Mutating a minibinder against an Enterococcus durans protein

The target was the pyridoxamine 5'-phosphate oxidase putative domain-containing protein from Enterococcus durans.

Target sequence: MAFLPPNKTKAEELLLANNLHPHSNYILASSRMNPVAKSATWLFLSARTSIITNLFEKPYCLVFIKDKIVAIKISGKASVTTYNKSDITNFSVKDGLNSTLIIDFLYRGEPISFYTHKNAGYRIAYSAENLKKLEMDSWQGYLRETE

Starting minibinder: SDELIDQLLFAVHGLSGRIDDPDEIKIESLKEISKIVKKINKEGVKDEKHIKEIKKILKSVKKLVKNKEIKKMIKVILKMLS

In silico complex, binder last:
Amino acid sequence: MAFLPPNKTKAEELLLANNLHPHSNYILASSRMNPVAKSATWLFLSARTSIITNLFEKPYCLVFIKDKIVAIKISGKASVTTYNKSDITNFSVKDGLNSTLIIDFLYRGEPISFYTHKNAGYRIAYSAENLKKLEMDSWQGYLRETE
Amino acid sequence: SDELIDQLLFAVHGLSGRIDDPDEIKIESLKEISKIVKKINKEGVKDEKHIKEIKKILKSVKKLVKNKEIKKMIKVILKMLS
């Protein structure tokens, strides 16, 4: 079943439901597959590939705040992960393929990776606009403080 | 509709964001992309700008992947978008 990304209203309702105030500091992002799931042996021993794909295609509303990064899962039942700034090292943003951005950091030494898109379709133009604002502000300071 | 174009853009951008993921992930993504393209063709959705961008992304991914099955799937999808 094809994912329909949330419009601005739905995205901001999600932030508010989690006691976050939207200040153009959030984007639509997706997690990247972890190293364990990339093993060919693991895929051979696991169930159907479609189950694996569903586990790794998890879009998030990624919120950048002065003291934390918050990842809010957009699937039906909300799941919230908070990455406190004091536990984040090696924050980086780099260009990926076809106007994507790769957002990487270590959280308590564990690699965390997301991707987002610079070019938006109709429904997610707000994400591309907010992305530009984050770029202008060094991602709420995370880029400056992790060099 | 614009929703179908948004769904397709999101799915196709996932190929780019996960270019380094196992080929099985790309195959499943391409199955979903094919389904969306079929709906676009059935409904007669016209969006020259975004279809051009989608084709550009698909061509770029096709050039980078080594797997011949993935290349073939992309080729079929590009033909459907013609």
């Amino acid at each position: 079943m094809a994912f329909l990304p949330p419009n601005k209203t739905k995205a901001e309702e999600l932030l508010l439901a989690n006691n976050l105030h939207p200040h153009s500091n959030y984007i639509l992002a997706s997690s990247r597959m972890n190293p364990v799931a990339k093993s060919a042996t693991w895929l051979f021993l696991s169930a159907r590939t479609s189950i694996i794909t569903n586990l790794f295609e998890k879009p998030y509303c990624l919120v950048f705040i002065k003291d934390k990064i918050v990842a809010i899962k957009i699937s039906g039942k909300a799941s919230v992960t908070t990455y406190n700034k004091s536990d984040i090292t090696n924050f980086s943003v780099k260009d990926g393929l076809n106007s994507t951005l790769i957002i990487d950091f270590l959280y308590r030494g564990e690699p965390i990776s997301f991707y987002t898109h610079k070019n938006a379709g109709y429904r997610i133009a707000y994400s591309a606009e907010n992305l530009k604002k984050l770029e202008m502000d060094s991602w709420q300071g995370y880029l400056r403080e992790t060099e | 509709s614009d929703e179908l174009i948004d769904q397709l853009l999101f799915a196709v951008h996932g190929l780019s964001g996960r270019i380094d993921d196992p080929d099985e992930i790309k195959i499943e993504s391409l199955k979903e992309i094919s389904k969306i393209v079929k709906k676009i063709n059935k409904e007669g959705v016209k969006d020259e700008k975004h279809i051009k961008e989608i084709k550009k992304i698909l061509k770029s991914v096709k050039k980078l992947v080594k797997n011949k099955e993935i290349k073939k799937m992309i080729k079929v999808i590009l033909k459907m978008l013609s």

All structures and binding effects here were predicted rather than measured, and experiments might show otherwise.

Step 1 tried R18Y/E24D. The binder's loop residue R18 had hydrogen-bonded to the target's S31 backbone and lain against Y115, while E24 in helix 2 grazed target L43. Predicted affinity was essentially unchanged, and the starting design remained the current lead. Y18 met target L55, K58 and Y115, so aromatic packing may have offset the lost hydrogen bond.

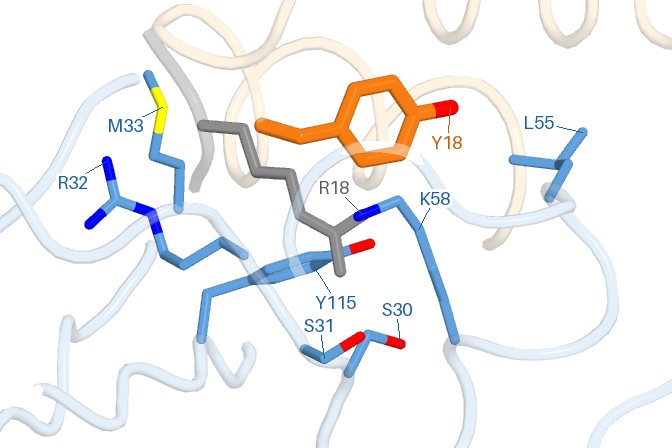
R18Y near target S31, L55, K58 and Y115, with the old side chain gray, the new one orange and target residues blue. The close-ups each come from a single predicted structure, whose polar contacts are dashed; the description keeps to bonds found in a majority of the models.

Step 2 made D20E/E28D. In the binder, loop residue D20 had brushed target R32 and K38, and E28 in helix 2 had no consistent partner. The predicted effect was neutral, and neither mutation was kept. E20 formed a salt bridge with target R32 and a backbone hydrogen bond to K38, while D28 just reached target T53. These additions brought no evident benefit.

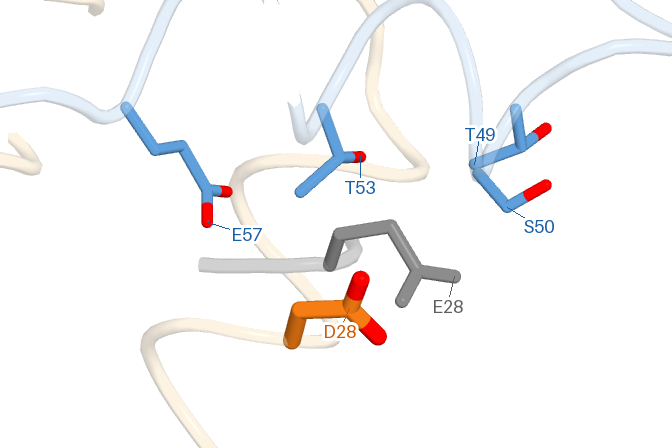
E28D beside target T49, S50, T53 and E57.

Step 3 introduced F10V/I25W. F10 in binder helix 1 had nestled among target F3, P5, L28 and P59, and I25 in helix 2 touched target I52. Predicted affinity decreased sharply, and the binder could not be placed reliably. Valine may have underfilled a hydrophobic patch, or tryptophan may have been too bulky.

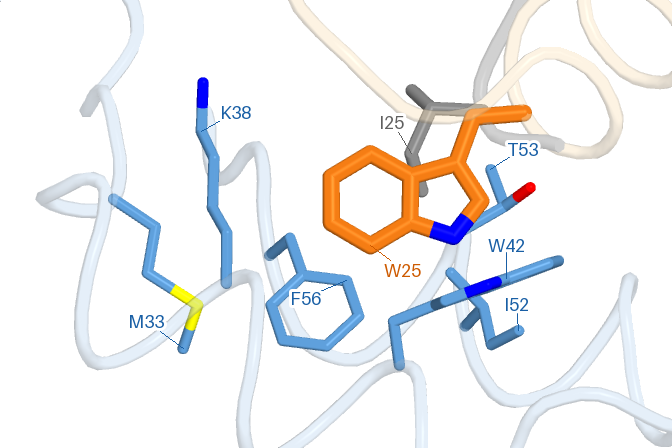
I25W among target M33, W42, I52 and F56.

Step 4 tested S16N/V61I. S16 in binder helix 1 had contacted target L97 and hydrogen-bonded to N98; V61 in helix 3 skimmed both. The variant ranked worse. N16 added hydrogen bonds to target T100 and the L97 backbone, but binder H13, G17 and R18 lost theirs, suggesting that the local gain disturbed its neighbours.

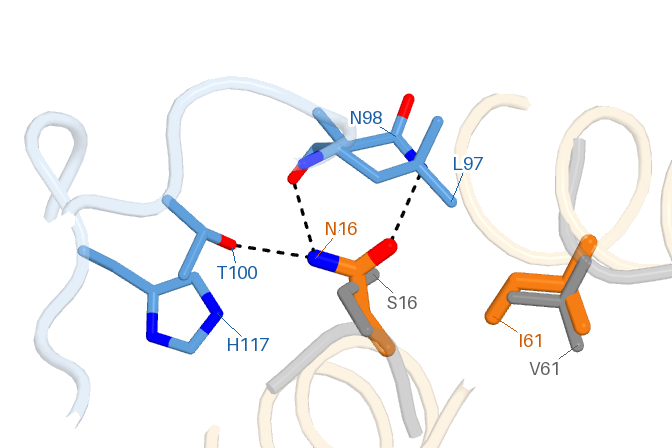
S16N/V61I with target L97, N98, T100 and H117.

Step 5 was Q7Y/D47E. Q7 in binder helix 1 had touched target A2 and L4 and hydrogen-bonded to the A2 backbone; loop residue D47 bonded to and packed against target Y122. The pair was predicted to weaken binding. Y7 reached target F3 but lacked the backbone bond, and E47 kept only its hydrogen bond. Either loss could have mattered.

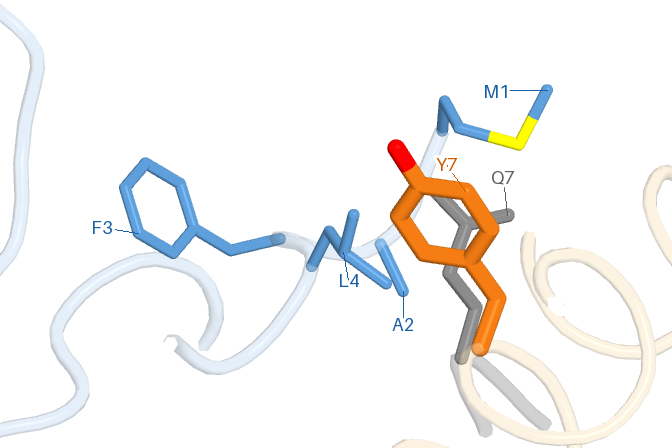
Q7Y beside target M1, A2, F3 and L4.

Step 6, R18P/E28W, replaced the binder arginine that contacted target S31 and Y115, along with the unpartnered glutamate. The predicted effect was negative. P18 retained target Y115, and W28 met target W42, I52 and T53. However, the S31 bond disappeared and binder D21 sat near the like-charged target E57, perhaps because proline reshaped the loop.

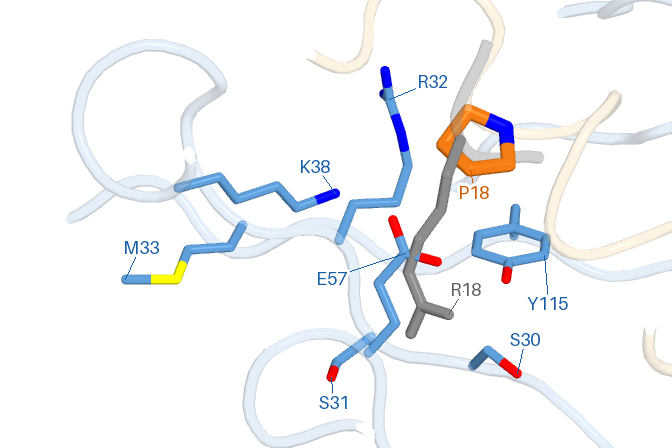
R18P near target S31, R32, E57 and Y115.

Step 7 combined G17M/E53Y. The backbone of G17 in binder helix 1 had hydrogen-bonded to target R32, and E53 in helix 3 grazed target N119. The design ranked far worse. M17 lay against target R32, T100, I102 and Y115, and Y53 bonded to the target's N98 backbone. Binder F10 lost target L28 and P59, so the added bulk may have unseated helix 1.

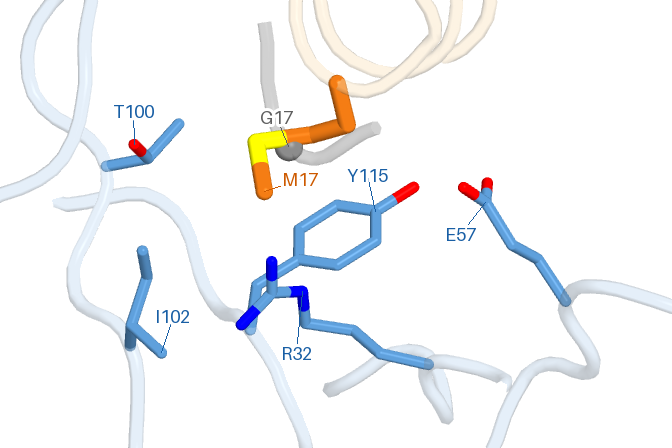
G17M among target R32, T100, I102 and Y115.

Step 8 tried Q7L/E53K, changing the binder glutamine beside target A2 and L4 and the glutamate near target N119. This was predicted to destabilize the complex. L7 covered target A2, F3 and L4, and K53 bonded to the target's N119 backbone. Binder F10 lost its contact with target F3, a possible cause that could not be assigned to either mutation.

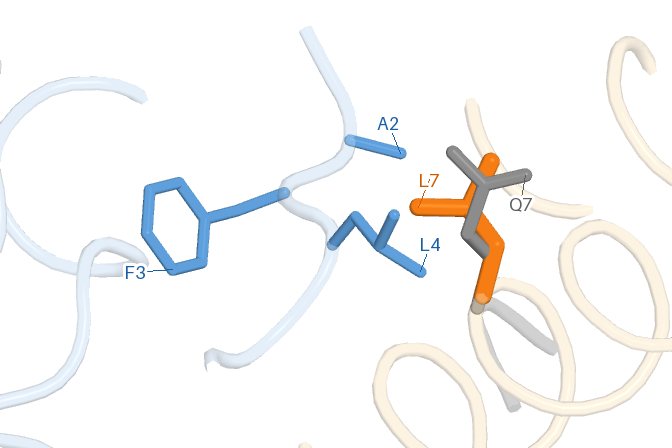
Q7L with target A2, F3 and L4.

Step 9 paired S16N/G17M, at binder positions that had hydrogen-bonded to target N98 and R32, respectively. It ranked about level with the current lead and was not kept. Both side chains made much the same contacts as in steps 4 and 7. Those setbacks may therefore have come from V61I and E53Y, unless N16 and M17 compensated for each other.

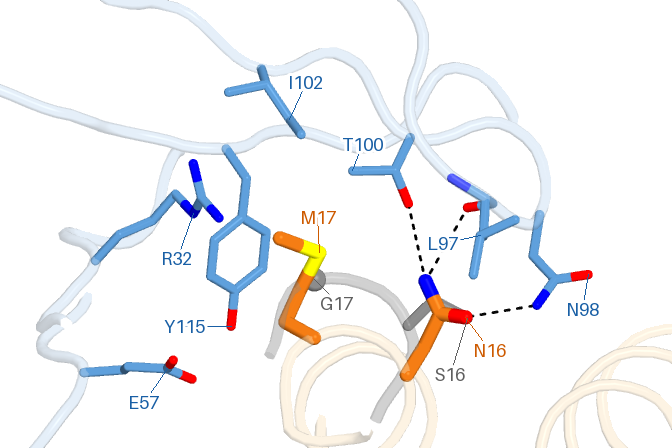
S16N/G17M near target R32, L97, N98, T100 and Y115.

Step 10 made D20K/E53Q. Binder D20 had lightly touched target R32 and K38, as E53 had target N119. Predicted affinity decreased. K20 only brushed target P35, while Q53 stayed near target N119. A positive charge probably suited this basic patch poorly, although every variant that replaced E53 had also ranked worse.

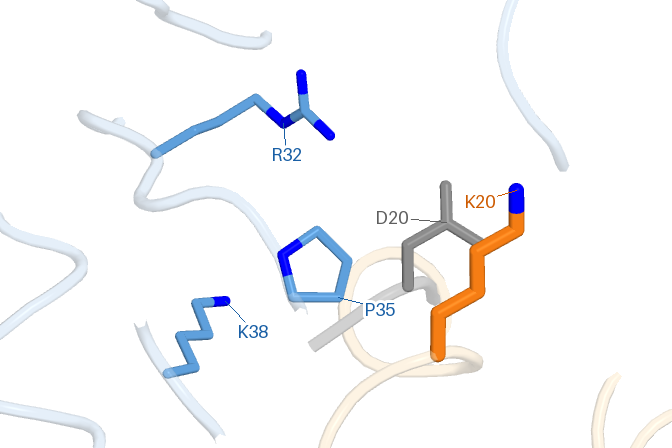
D20K beside target R32, P35 and K38.

Step 11 introduced I5S/I25R. I5 in binder helix 1 had made glancing contact with target Y122, and I25 rested on target I52. The predicted effect was strongly negative, with no dependable binding geometry. Removing two hydrophobic side chains may have harmed the interface or the binder's own fold.

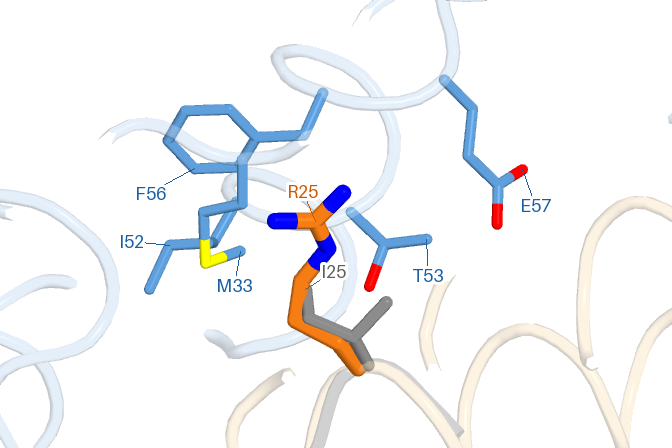
I25R, laid onto the earlier design's pose, near target M33, I52, F56 and E57.

Step 12 tested Q7E/H50L. Binder Q7 had bonded to the target's A2 backbone, and H50 in helix 3 both packed against and hydrogen-bonded to target Y122. The pair was predicted to weaken binding greatly, and the modelled placement was uncertain. Leucine could not supply histidine's hydrogen bond, and glutamate may have been unwelcome beside nonpolar residues.

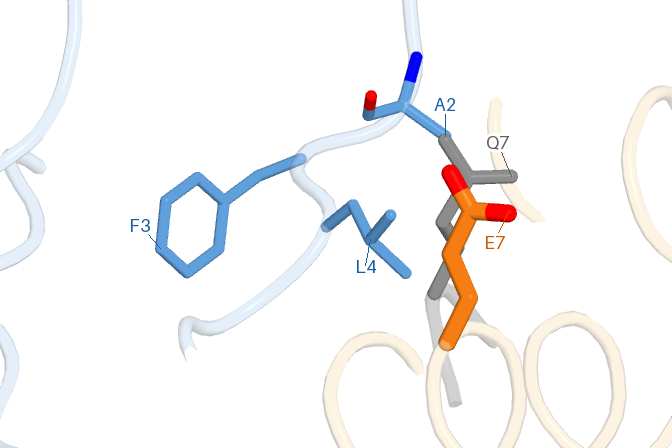
Q7E with target A2, F3 and L4.

Step 13 was F10W/E24D. Binder F10 had occupied the patch of target F3, P5, L28 and P59, and E24 skimmed target L43. Predicted affinity held about steady, so the starting design was still the current lead. W10 kept those partners and added target I124, suggesting room for a larger aromatic ring but little reward.

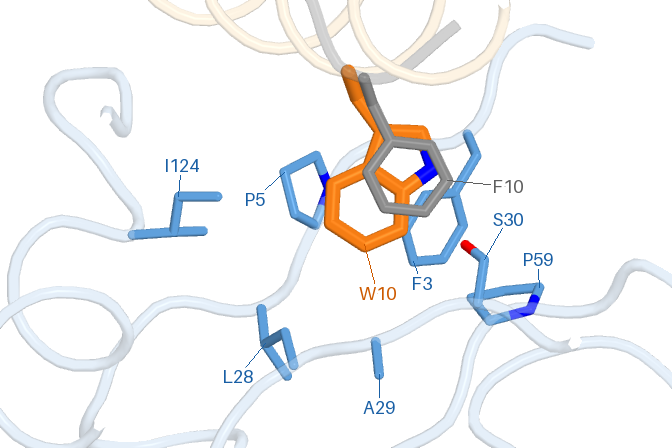
F10W among target F3, P5, L28, P59 and I124.

Step 14 tried Q7I/I19E. Binder Q7 had contacted target A2 and L4, and loop residue I19 leaned on target L97. Predicted affinity increased, and this design became the current lead. I7 packed against target A2, F3 and L4, E19 retained target L97, and binder D20 gained a salt bridge with target K38. Isoleucine plausibly suited the nonpolar patch, but tyrosine and leucine had reached the same residues in designs that ranked worse. Those contacts alone did not explain the gain, which may have involved the loop.

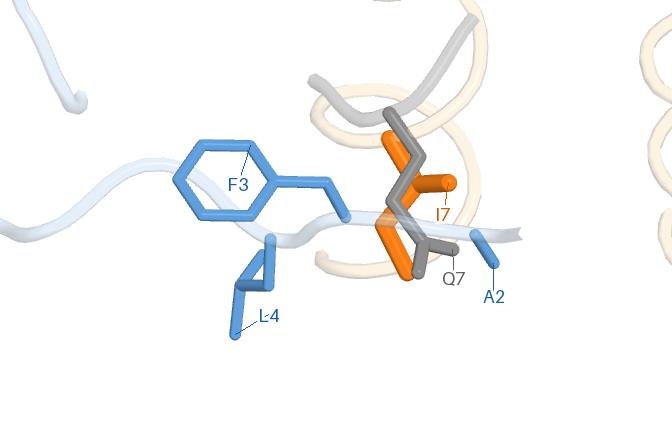
Q7I with target A2, F3 and L4.

Step 15 added E19S/S29R to the current lead. Binder E19 had rested on target L97, and S29 in helix 2 grazed target F56. The pair was predicted to strengthen binding and was carried forward. S19 made only faint contact with target L97, R29 formed a salt bridge with target E57, and binder R18 picked up target R32, F56 and the L55 backbone. The charge pair or the resettled loop could have been responsible.

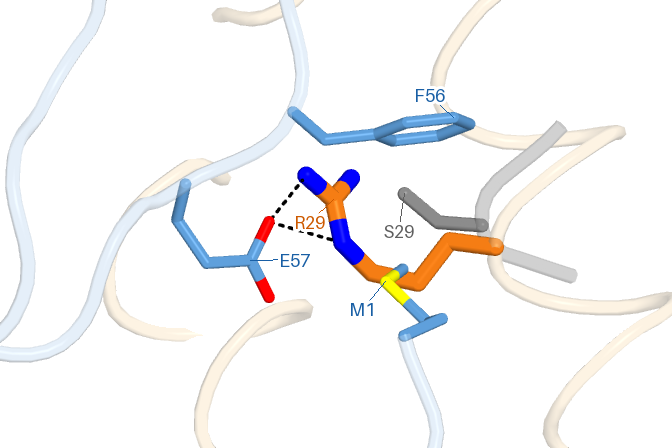
S29R beside target M1, F56 and E57.

Step 16 made H13N/P22Q. H13 in binder helix 1 had lain against target H117, and loop residue P22 against target M33. The variant ranked worse than the current lead. N13 kept its partner and hydrogen-bonded to target N119, but Q22 left M33 and merely brushed target V36. Binder R18 and I25 lost contacts with target L55, so removing proline may have loosened the loop.

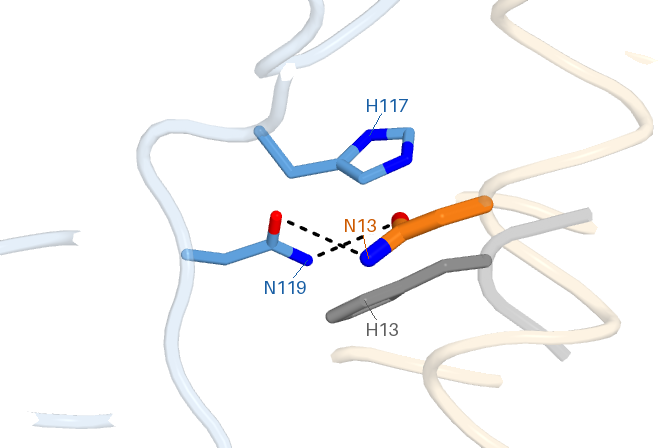
H13N with target H117 and N119.

The best design overall came from step 15. It carried Q7I/I19S/S29R, ranked better than the start and had a confidently predicted interface.

Final sequence: SDELIDILLFAVHGLSGRSDDPDEIKIERLKEISKIVKKINKEGVKDEKHIKEIKKILKSVKKLVKNKEIKKMIKVILKMLS

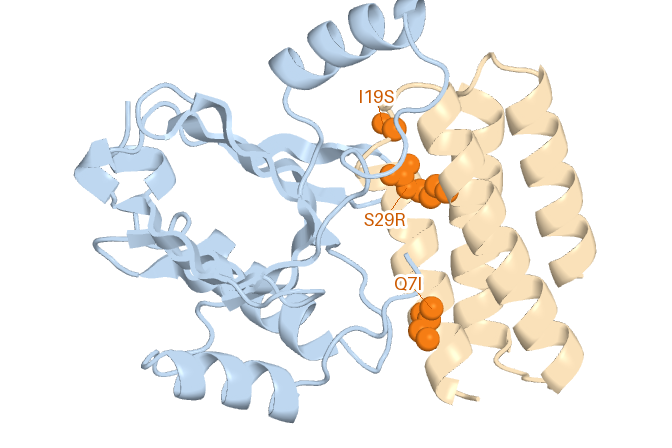
The whole final complex, with the target pale blue, the binder pale orange and the Q7I/I19S/S29R side chains as orange spheres.

For this target, the predictions favored a binder whose helix 1 covered the nonpolar N-terminal patch, with isoleucine at 7 against target A2, F3 and L4, and an aromatic ring at 10 against target F3, P5 and P59. Further along, binder H13 met target H117, while the small S16 and G17 sufficed for hydrogen bonds to target N98 and R32. Helix 3 contributed H50 at target Y122, and I57, S60 and L64 around target L97 and N98.

In the loop and helix 2, the favored pattern was complementary charge: an acid at 20 facing target R32 and K38, and arginines at 18 and 29 facing target E57, though tyrosine had been tolerated at 18. Binder P22 and I25 supplied nonpolar contacts with target M33 and L55, and position 19 needed no large hydrophobic side chain.

The predictions disfavored designs that shrank binder F10, put tryptophan or arginine at 25, glutamate at 7, proline at 18 or lysine at 20, or replaced H13, P22, H50 or E53. Because mutations always came in pairs, each single-position preference remained an inference.